Designing an antibody Fv against a Gracilibacillus thioredoxin family protein

The target is a thioredoxin family protein from Gracilibacillus: MEDQRIDVYISDNNTECERLVDFLQEADISFTLKNTTENKQHLTDLQKNNIYLTPAIIIDDHYQVIGFQPDKIRRFLRK

The starting Fv, with its heavy chain (HC) and light chain (LC) each numbered sequentially: VH: QVQLKQSGPGLVQPGGSLSITCTVSGFSLTKYIVHWVRQSPGKGLEWLGVIWIGGSTNYNTPFTSRLSINKDNSKSQVFFKMNSLQSNDTAIYYCARSIGLFGRYFDYWGQGTLVTVSA VL: DIQMTQSPVILSVSPGERVSFSCRASQSVNLGVHWYQQRTNGSPRLLIKYAEDRASGIPSRFSGSGSGTDFTLSINSVESEDIADYYCQQSWSYPFTFGAGTKLELK

The two are predicted to dock like this:
């Protein structure tokens, strides 16, 4: 299977996080949701990637997009 | 094609009950949620409630005692029932789709069902 | 409940003019405002979500802006097919609430 690994980091009460998640769902893209408010280990993992803001998306453990940036995200999606 | 088709109009006597079936096509009720919204001359557009992916519901507070929303995923149908209708419940009733996790906006709407409550 | 106040009640314009619709929330709703068009005898149609994100299939002449309490929908060059009622809706807290609408009509 040629599935991309897509990790999406969010926090509660953050409309930008909702915009990112809705964008991925509308595009029918599979992803793993990592809520940093519910599980602080997700915050630690995000910070290991030198990212200190949500939302953030990490694609194939390599490509990083901070904030809701759909044009940048599309560049890394296999479609 | 995404479609939400509603059962047709109702004439209801005061104190009566309203049942509307919303039949969806082009998407799955296991991935998208359905809201109900009505539109009346007196109150405009008014959110009534939602049924979530798992079948749990949230209702707008004035309607909690008389509103029931159910669904059948295998039949692609959502069922709206409201009891104890009065004249101020005369409105066009809509089912509307939203994306499942957050359900914040209504991207596709049914054609509406005119419900008239006669004196 | 969060009250959504739309102004003006009626906008009268000529084709080709730029028009703006105002929506004000009674408390901060962040970016949680969505805009709908409703033509006569039609159902609402989603135009803009999250203040500025155009829905699929919506022409680029429609745009949205704002955050917090003040929100604007704009049409940069009105076409005759844009004659309709326009509504804003907040999704910051339940119950979701709508403005009373602004009617766009031709002079």
């Amino acid at each position: 299977m040629e599935d991309q690994r897509i990790d999406v980091y969010i926090s509660d009460n953050n409309t930008e996080c909702e915009r990112l998640v809705d964008f991925l769902q509308e595009a029918d893209i599979s992803f793993t949701l990592k809520n940093t408010t519910e599980n602080k280990q997700h915050l630690t993992d995000l910070q290991k990637n030198n990212i200190y803001l949500t939302p953030a998306i990490i694609i194939d453990d390599h490509y990083q997009v901070i904030g809701f940036q759909p044009d940048k995200i599309r560049r890394f999606l296999r479609k | 094609q995404v479609q939400l088709k509603q059962s047709g109009p109702g004439l209801v006597q005061p104190g009566g009950s309203l049942s509307i079936t919303c039949t969806v096509s082009g998407f799955s009720l296991t991935k998208y949620i359905v809201h109900w919204v009505r539109q009346s001359p007196g109150k405009g557009l008014e959110w009534l409630g939602v049924i979530w992916i798992g079948g749990s519901t949230n209702y707008n507070t004035p309607f909690t005692s008389r509103l029931s929303i159910n669904k059948d995923n295998s039949k692609s149908q959502v069922f709206f029932k409201m009891n104890s209708l009065q004249s101020n419940d005369t409105a066009i009733y809509y089912c509307a789709r939203s994306i499942g996790l957050f359900g914040r906006y209504f991207d596709y709407w049914g054609q509406g069902t005119l419900v008239t409550v006669s004196a | 409940d969060i009250q959504m106040t739309q102004s003006p009640v009626i906008l009268s314009v000529s084709p080709g003019e730029r028009v703006s619709f105002s929506c004000r929330a009674s408390q901060s709703v962040n970016l949680g405002v969505h805009w709908y068009q409703q033509r006569t005898n039609g159902s609402p149609r989603l135009l803009i979500k999250y203040a500025e994100d155009r829905a699929s299939g919506i022409p680029s002449r429609f745009s949205g802006s704002g955050s917090g309490t003040d929100f604007t929908l704009s049409i940069n060059s009105v076409e005759s097919e844009d004659i309709a009622d326009y509504y804003c809706q907040q999704s910051w807290s339940y119950p979701f609430t709508f403005g009373a609408g602004t009617k766009l009509e031709l002079k």

All structures and binding effects here come from computation, and none has been measured.

1. What does HC F102W, in CDR-H3, do to the starting design? Result: predicted binding is essentially unchanged. The phenylalanine rests against target E18 and V21, and tryptophan keeps that footing while reaching target I10. HC Y105 also gains a hydrogen bond to target D22. Either ring seems to suit this patch, and the starting design remains the running best.

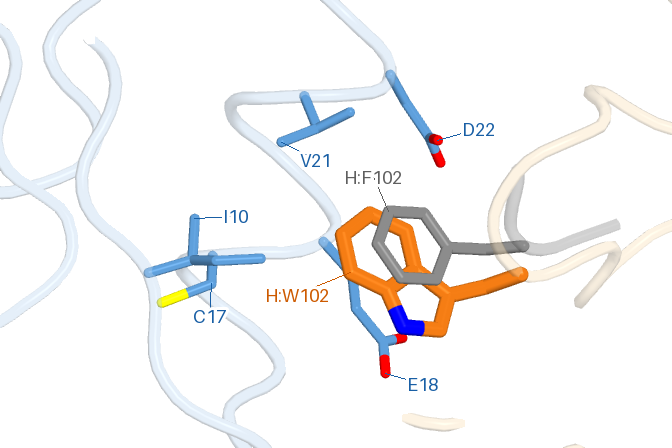
HC F102W near target I10, E18 and V21, with the old side chain in gray, the new one in orange and target residues in blue. Throughout, dashed lines are the polar contacts of just the one model drawn; a bond that most other predictions lack is treated as absent in the text.

2. How does the shorter acid of LC E52D fare in CDR-L2? Result: predicted affinity falls. Both side chains form a salt bridge with target R19, but in the variant LC Y50 no longer packs against target E18. Holding the bridge with a shorter arm may shift the neighboring residues. E52 stays.

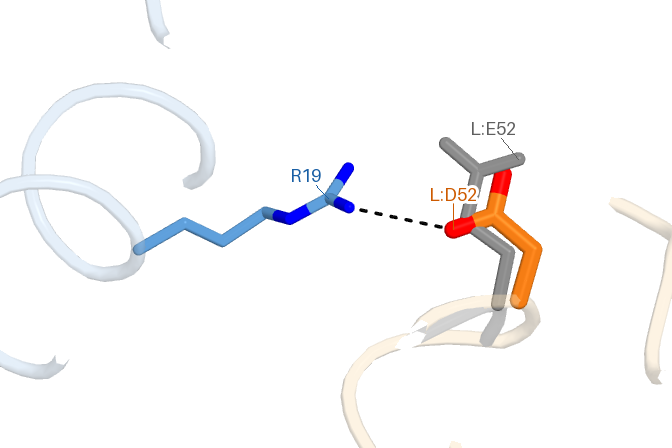
LC E52D beside target R19.

3. What follows from adding a negative charge to CDR-L1 with LC N30D? Result: the prediction is about level with the running best. Asparagine only grazes target T15, whereas aspartate lies against it and makes a hydrogen bond. The closer contact brings no clear gain, perhaps because a charged group is costly to draw out of water. The mutation is not kept.

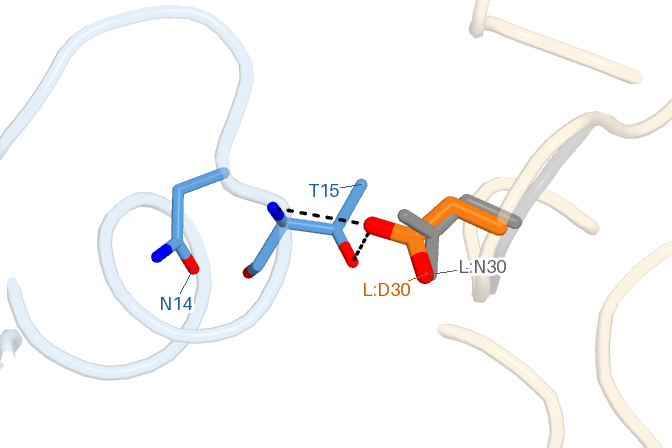
LC N30D with target N14 and T15.

4. What if HC F102K puts a lysine in CDR-H3? Result: this variant is predicted to bind worse. Lysine keeps the ring's contact with target E18 but loses V21, and forms no salt bridge. Nearby, HC G100 gains a backbone hydrogen bond to target Q25, HC L101 reaches target L33, and HC Y105 switches its hydrogen bond from target E26 to D22. Since tryptophan is tolerated, covering the nonpolar V21 probably matters. F102 is retained.

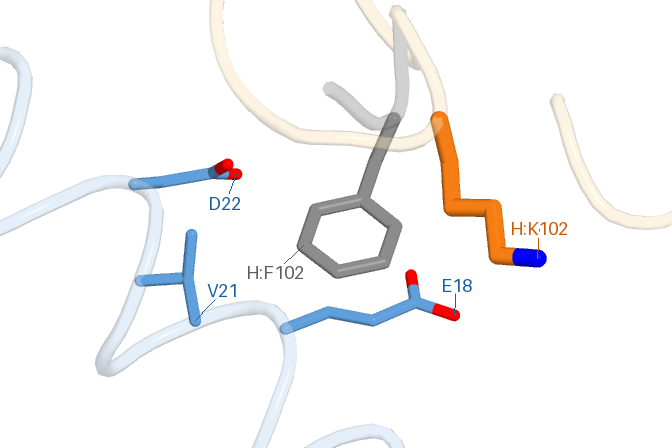
HC F102K with target E18, V21 and D22.

5. Does lengthening an acid in CDR-L2, through LC D53E, make a difference? Result: predicted affinity holds steady. Glutamate pairs with target R19 just as aspartate does, and HC Y105 picks up a hydrogen bond to target D22. This position appears to accept either length of acid, so the running best keeps D53.

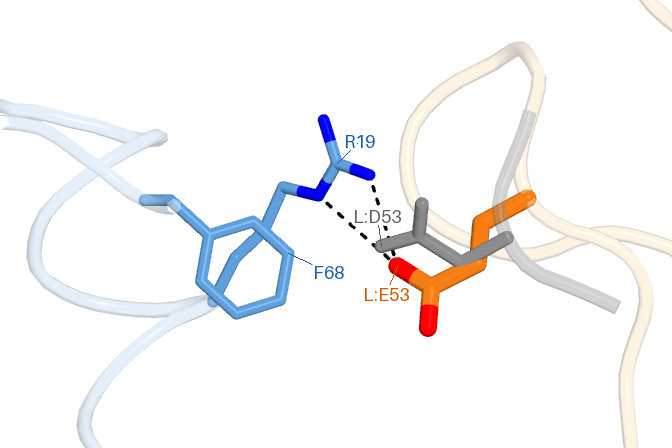
LC D53E with target R19 and F68.

6. What happens with LC Y50K, also in CDR-L2? Result: predicted binding is greatly reduced. The tyrosine lies across target T15, E18 and R19 on a helix and hydrogen-bonds to E18 and D22. The variant cannot be placed reliably on the target, so its contacts are unknown. A flexible, charged chain plausibly cannot replace a broad ring with a hydroxyl, even with acids nearby. Y50 stays.

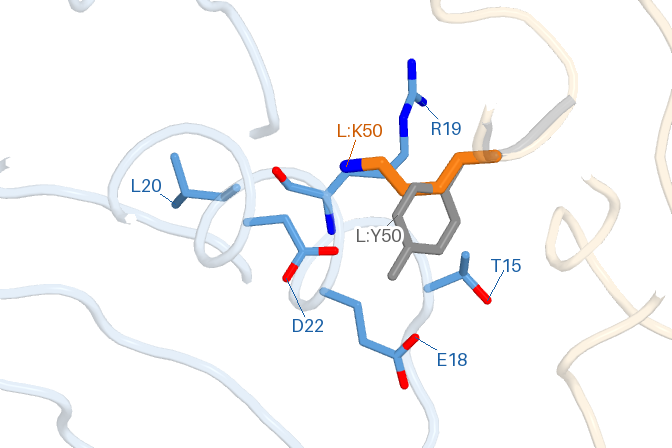
LC Y50K, overlaid on the earlier design's pose, with target T15, E18, R19 and D22.

7. How does the design respond to HC I99Y in CDR-H3? Result: predicted binding is improved. Isoleucine touches target Q25 and E26, while tyrosine packs against only Q25. Around it, HC L101 reaches target F31, and HC Y105 trades its hydrogen bond with target E26 for packing and a hydrogen bond at D22. LC Y50 gives up its own bond to D22. The gain may come from this wider resettling, and the variant becomes the running best.

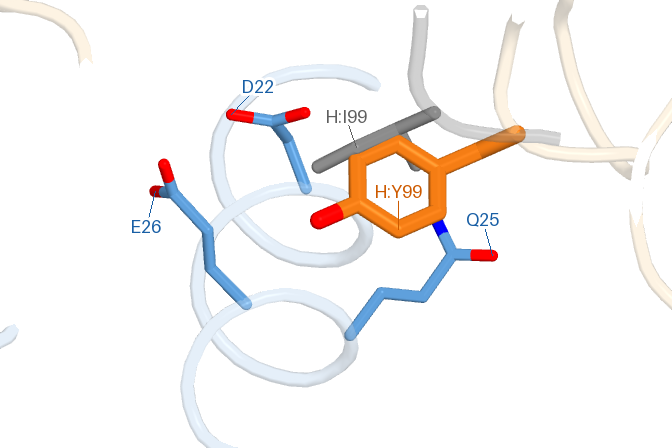
HC I99Y with target D22, Q25 and E26.

8. And if that tyrosine shrinks to serine, in HC Y99S? Result: there is little change in predicted affinity. Serine scarcely reaches target Q25, where the ring sat, and HC L101 loses target F31. The contacts do not explain why this costs so little, but it warns against crediting the previous gain to the ring alone. Y99 remains.

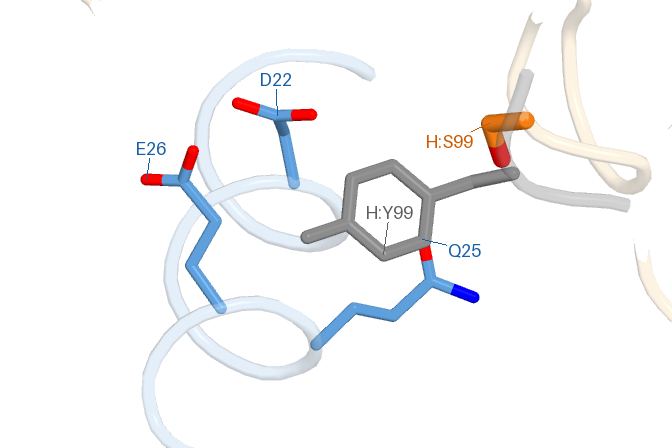
HC Y99S with target D22, Q25 and E26.

9. What comes of giving the next CDR-H3 residue a side chain, with HC G100K? Result: the variant comes out ahead in the prediction. Lysine, like glycine, only brushes target Q25. However, HC Y99 now packs against target E26, and HC L101 gains packing and a backbone hydrogen bond at target Q25. Replacing flexible glycine may steady the loop, and a positive charge may suit this acidic surface. K100 joins the running best.

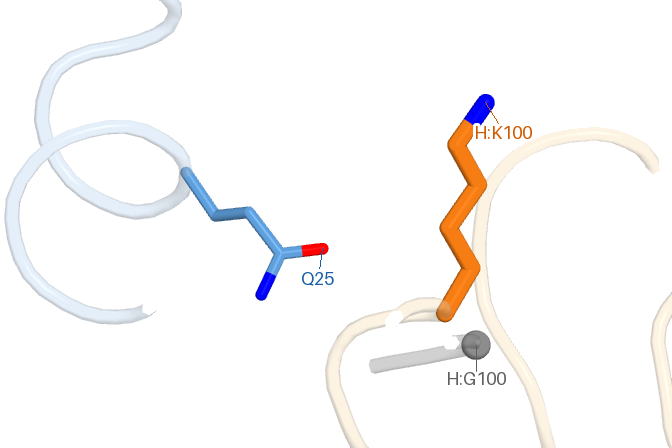
HC G100K beside target Q25.

10. How does the smaller side chain of HC L101V compare in CDR-H3? Result: predicted binding is much the same. Valine preserves the leucine's packing against target V21 and Q25 and its backbone hydrogen bond to Q25, but falls short of target F31. That outer contact looks dispensable, as it did with HC Y99S. The running best keeps its leucine.

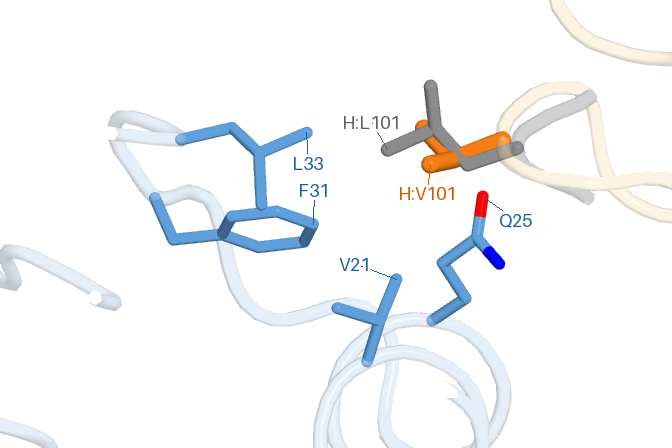
HC L101V with target V21, Q25, F31 and L33.

11. Back in CDR-L1, what does LC N30Q do? Result: predicted affinity rises. In the running best, asparagine now packs against target T15. Glutamine does so too, and adds hydrogen bonds to T15 and to the backbone of target N13 and T15, where a loop enters the helix. The longer, neutral amide probably reaches backbone groups that asparagine and aspartate miss. Q30 is carried forward.

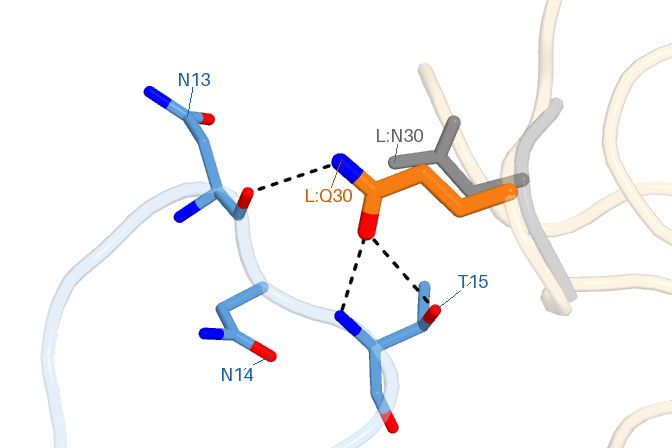
LC N30Q with target N13, N14 and T15.

12. What is the effect of a large ring in CDR-L2, introduced by LC S56Y? Result: predicted binding is effectively unchanged. Serine and tyrosine both make only glancing contact with target E26. The position seems too peripheral for the extra bulk to find a partner, and S56 is left in place.

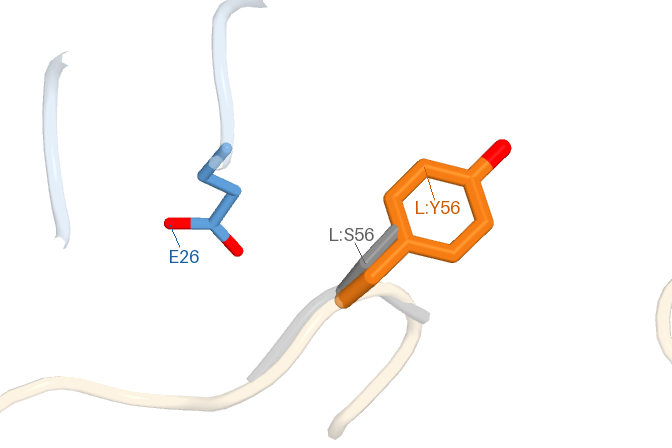
LC S56Y near target E26.

13. Does the choice of aromatic residue matter in CDR-L3, where LC W92Y swaps one for another? Result: the variant roughly ties with the running best in the prediction. Tryptophan rests on target N13 and T15, while tyrosine merely skims them. This packing apparently contributes little. The design continues with W92.

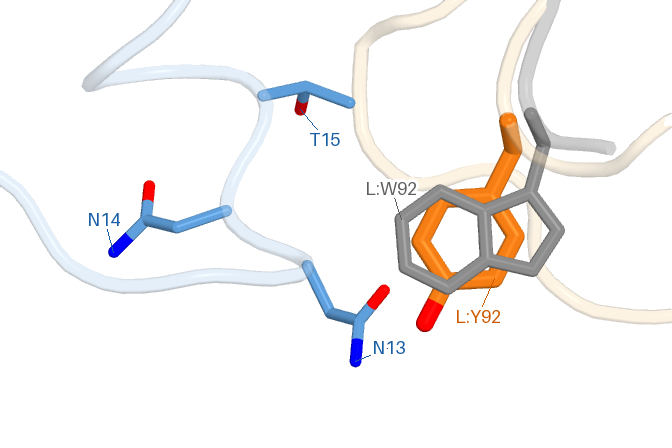
LC W92Y with target N13, N14 and T15.

14. What does extra bulk do in CDR-L1, with LC L31W? Result: the variant comes out behind in the prediction. The backbone hydrogen bond to target T15 survives, but the leucine's packing against target E16 disappears. The large, rigid ring may be unable to settle against the helix as leucine does. L31 is retained.

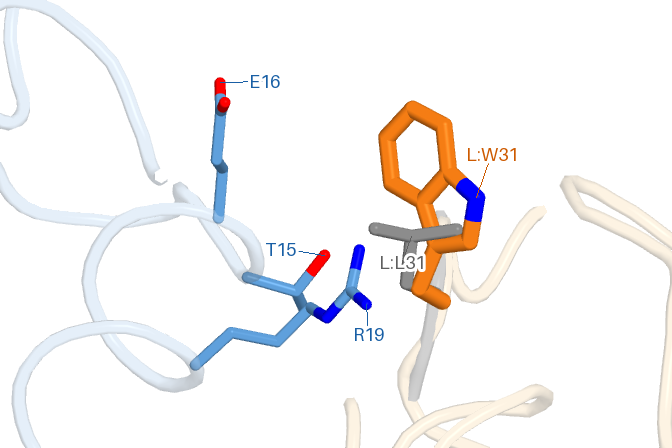
LC L31W with target T15, E16 and R19.

15. What about LC V29I, which adds a carbon in the same loop? Result: predicted affinity stays about where it was. Both valine and isoleucine have only marginal contact with target T15. A conservative change so nearly out of reach probably leaves the interface undisturbed. The mutation is set aside.

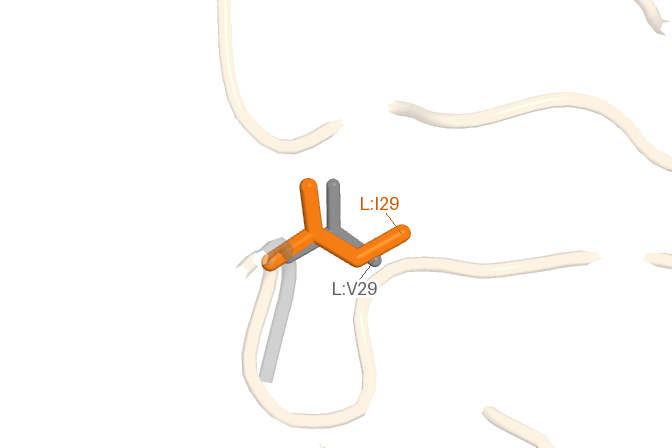
Close-up of LC V29I, with no target residue near enough to be drawn.

16. How does a framework mutation, LC K49S, play out? Result: this variant is predicted to bind far worse. Lysine forms salt bridges with target D22 and E26, whereas serine has no lasting contact. HC Y105 also loses its hold on D22, and HC L101 its backbone hydrogen bond to target Q25. New contacts from HC Y99 to D22, and from LC Y50 to target T15 and D22, do not compensate. The lysine likely anchors this acidic stretch, and it stays.

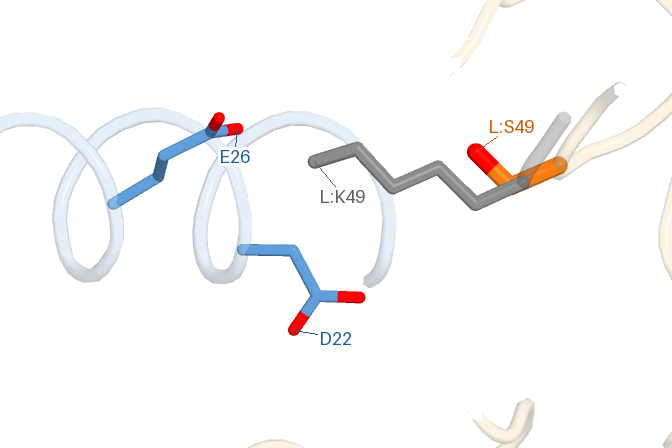
LC K49S with target D22 and E26.

17. What happens when HC R104P places a proline in CDR-H3? Result: predicted binding is reduced. Arginine lies against target E18 and forms a salt bridge with it, while proline makes no stable contact. A salt bridge gained between HC K31 and target D28 does not make up the difference. The lost charge pair is the likely cause, though proline may also distort the loop. R104 is kept.

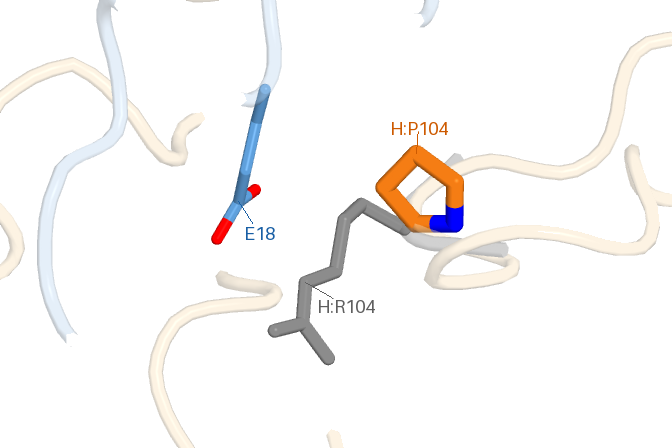
HC R104P beside target E18.

18. How does threonine serve in CDR-H3, through HC Y99T? Result: predicted affinity drops. Tyrosine now packs against both target Q25 and E26, while threonine only grazes target D22 and Q25. Serine was tolerated here, but before HC K100 and LC Q30 arrived. The ring may matter more in the present loop, or threonine's branched shape may fit poorly, and these variants cannot separate the two. Y99 stays.

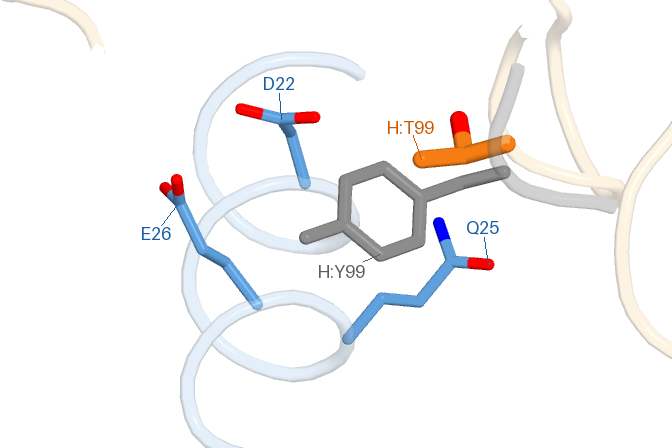
HC Y99T with target D22, Q25 and E26.

The best design overall carries HC I99Y, HC G100K and LC N30Q. It is predicted to bind far better than the starting design, and its interface is modelled with confidence.

Its sequence is: VH: QVQLKQSGPGLVQPGGSLSITCTVSGFSLTKYIVHWVRQSPGKGLEWLGVIWIGGSTNYNTPFTSRLSINKDNSKSQVFFKMNSLQSNDTAIYYCARSYKLFGRYFDYWGQGTLVTVSA VL: DIQMTQSPVILSVSPGERVSFSCRASQSVQLGVHWYQQRTNGSPRLLIKYAEDRASGIPSRFSGSGSGTDFTLSINSVESEDIADYYCQQSWSYPFTFGAGTKLELK

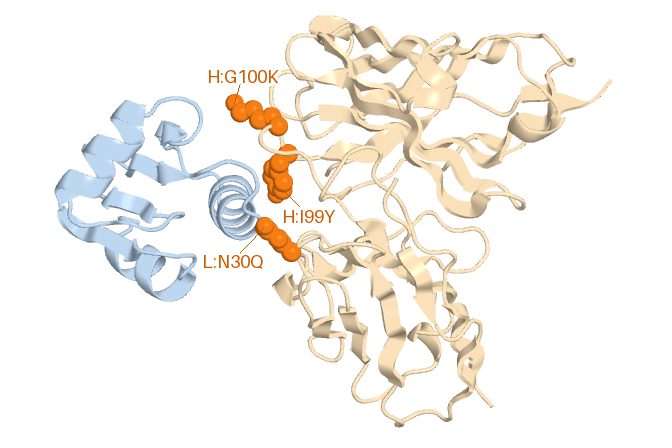
The final complex, with the target in pale blue, the binder in pale orange and the side chains that differ from the start as orange spheres.

What does this target want from a binder? The predictions favor matching the charges along its helix from T15 to E26. That means lysine at LC 49 for target D22 and E26, arginine at HC 104 for target E18, and acids facing target R19: glutamate at LC 52 and either acid at LC 53. Tyrosine at LC 50 lies across the middle of this face, and HC Y105 hydrogen-bonds to target D22.

Around target V21 and Q25, the predictions favor an aromatic ring at HC 102 and leucine or valine at HC 101. They prefer lysine to glycine at HC 100, and tyrosine to isoleucine or threonine at HC 99. At the start of the helix, they favor glutamine at LC 30 to reach the target's backbone, with leucine at LC 31 against target E16.

The changes to avoid most are replacing LC Y50 with lysine and LC K49 with serine. Predicted binding also suffers from lysine at HC 102, proline at HC 104, aspartate at LC 52 and tryptophan at LC 31. The mutations tried at LC 29, 56 and 92 make little predicted difference, and an added contact alone is no guarantee of a gain.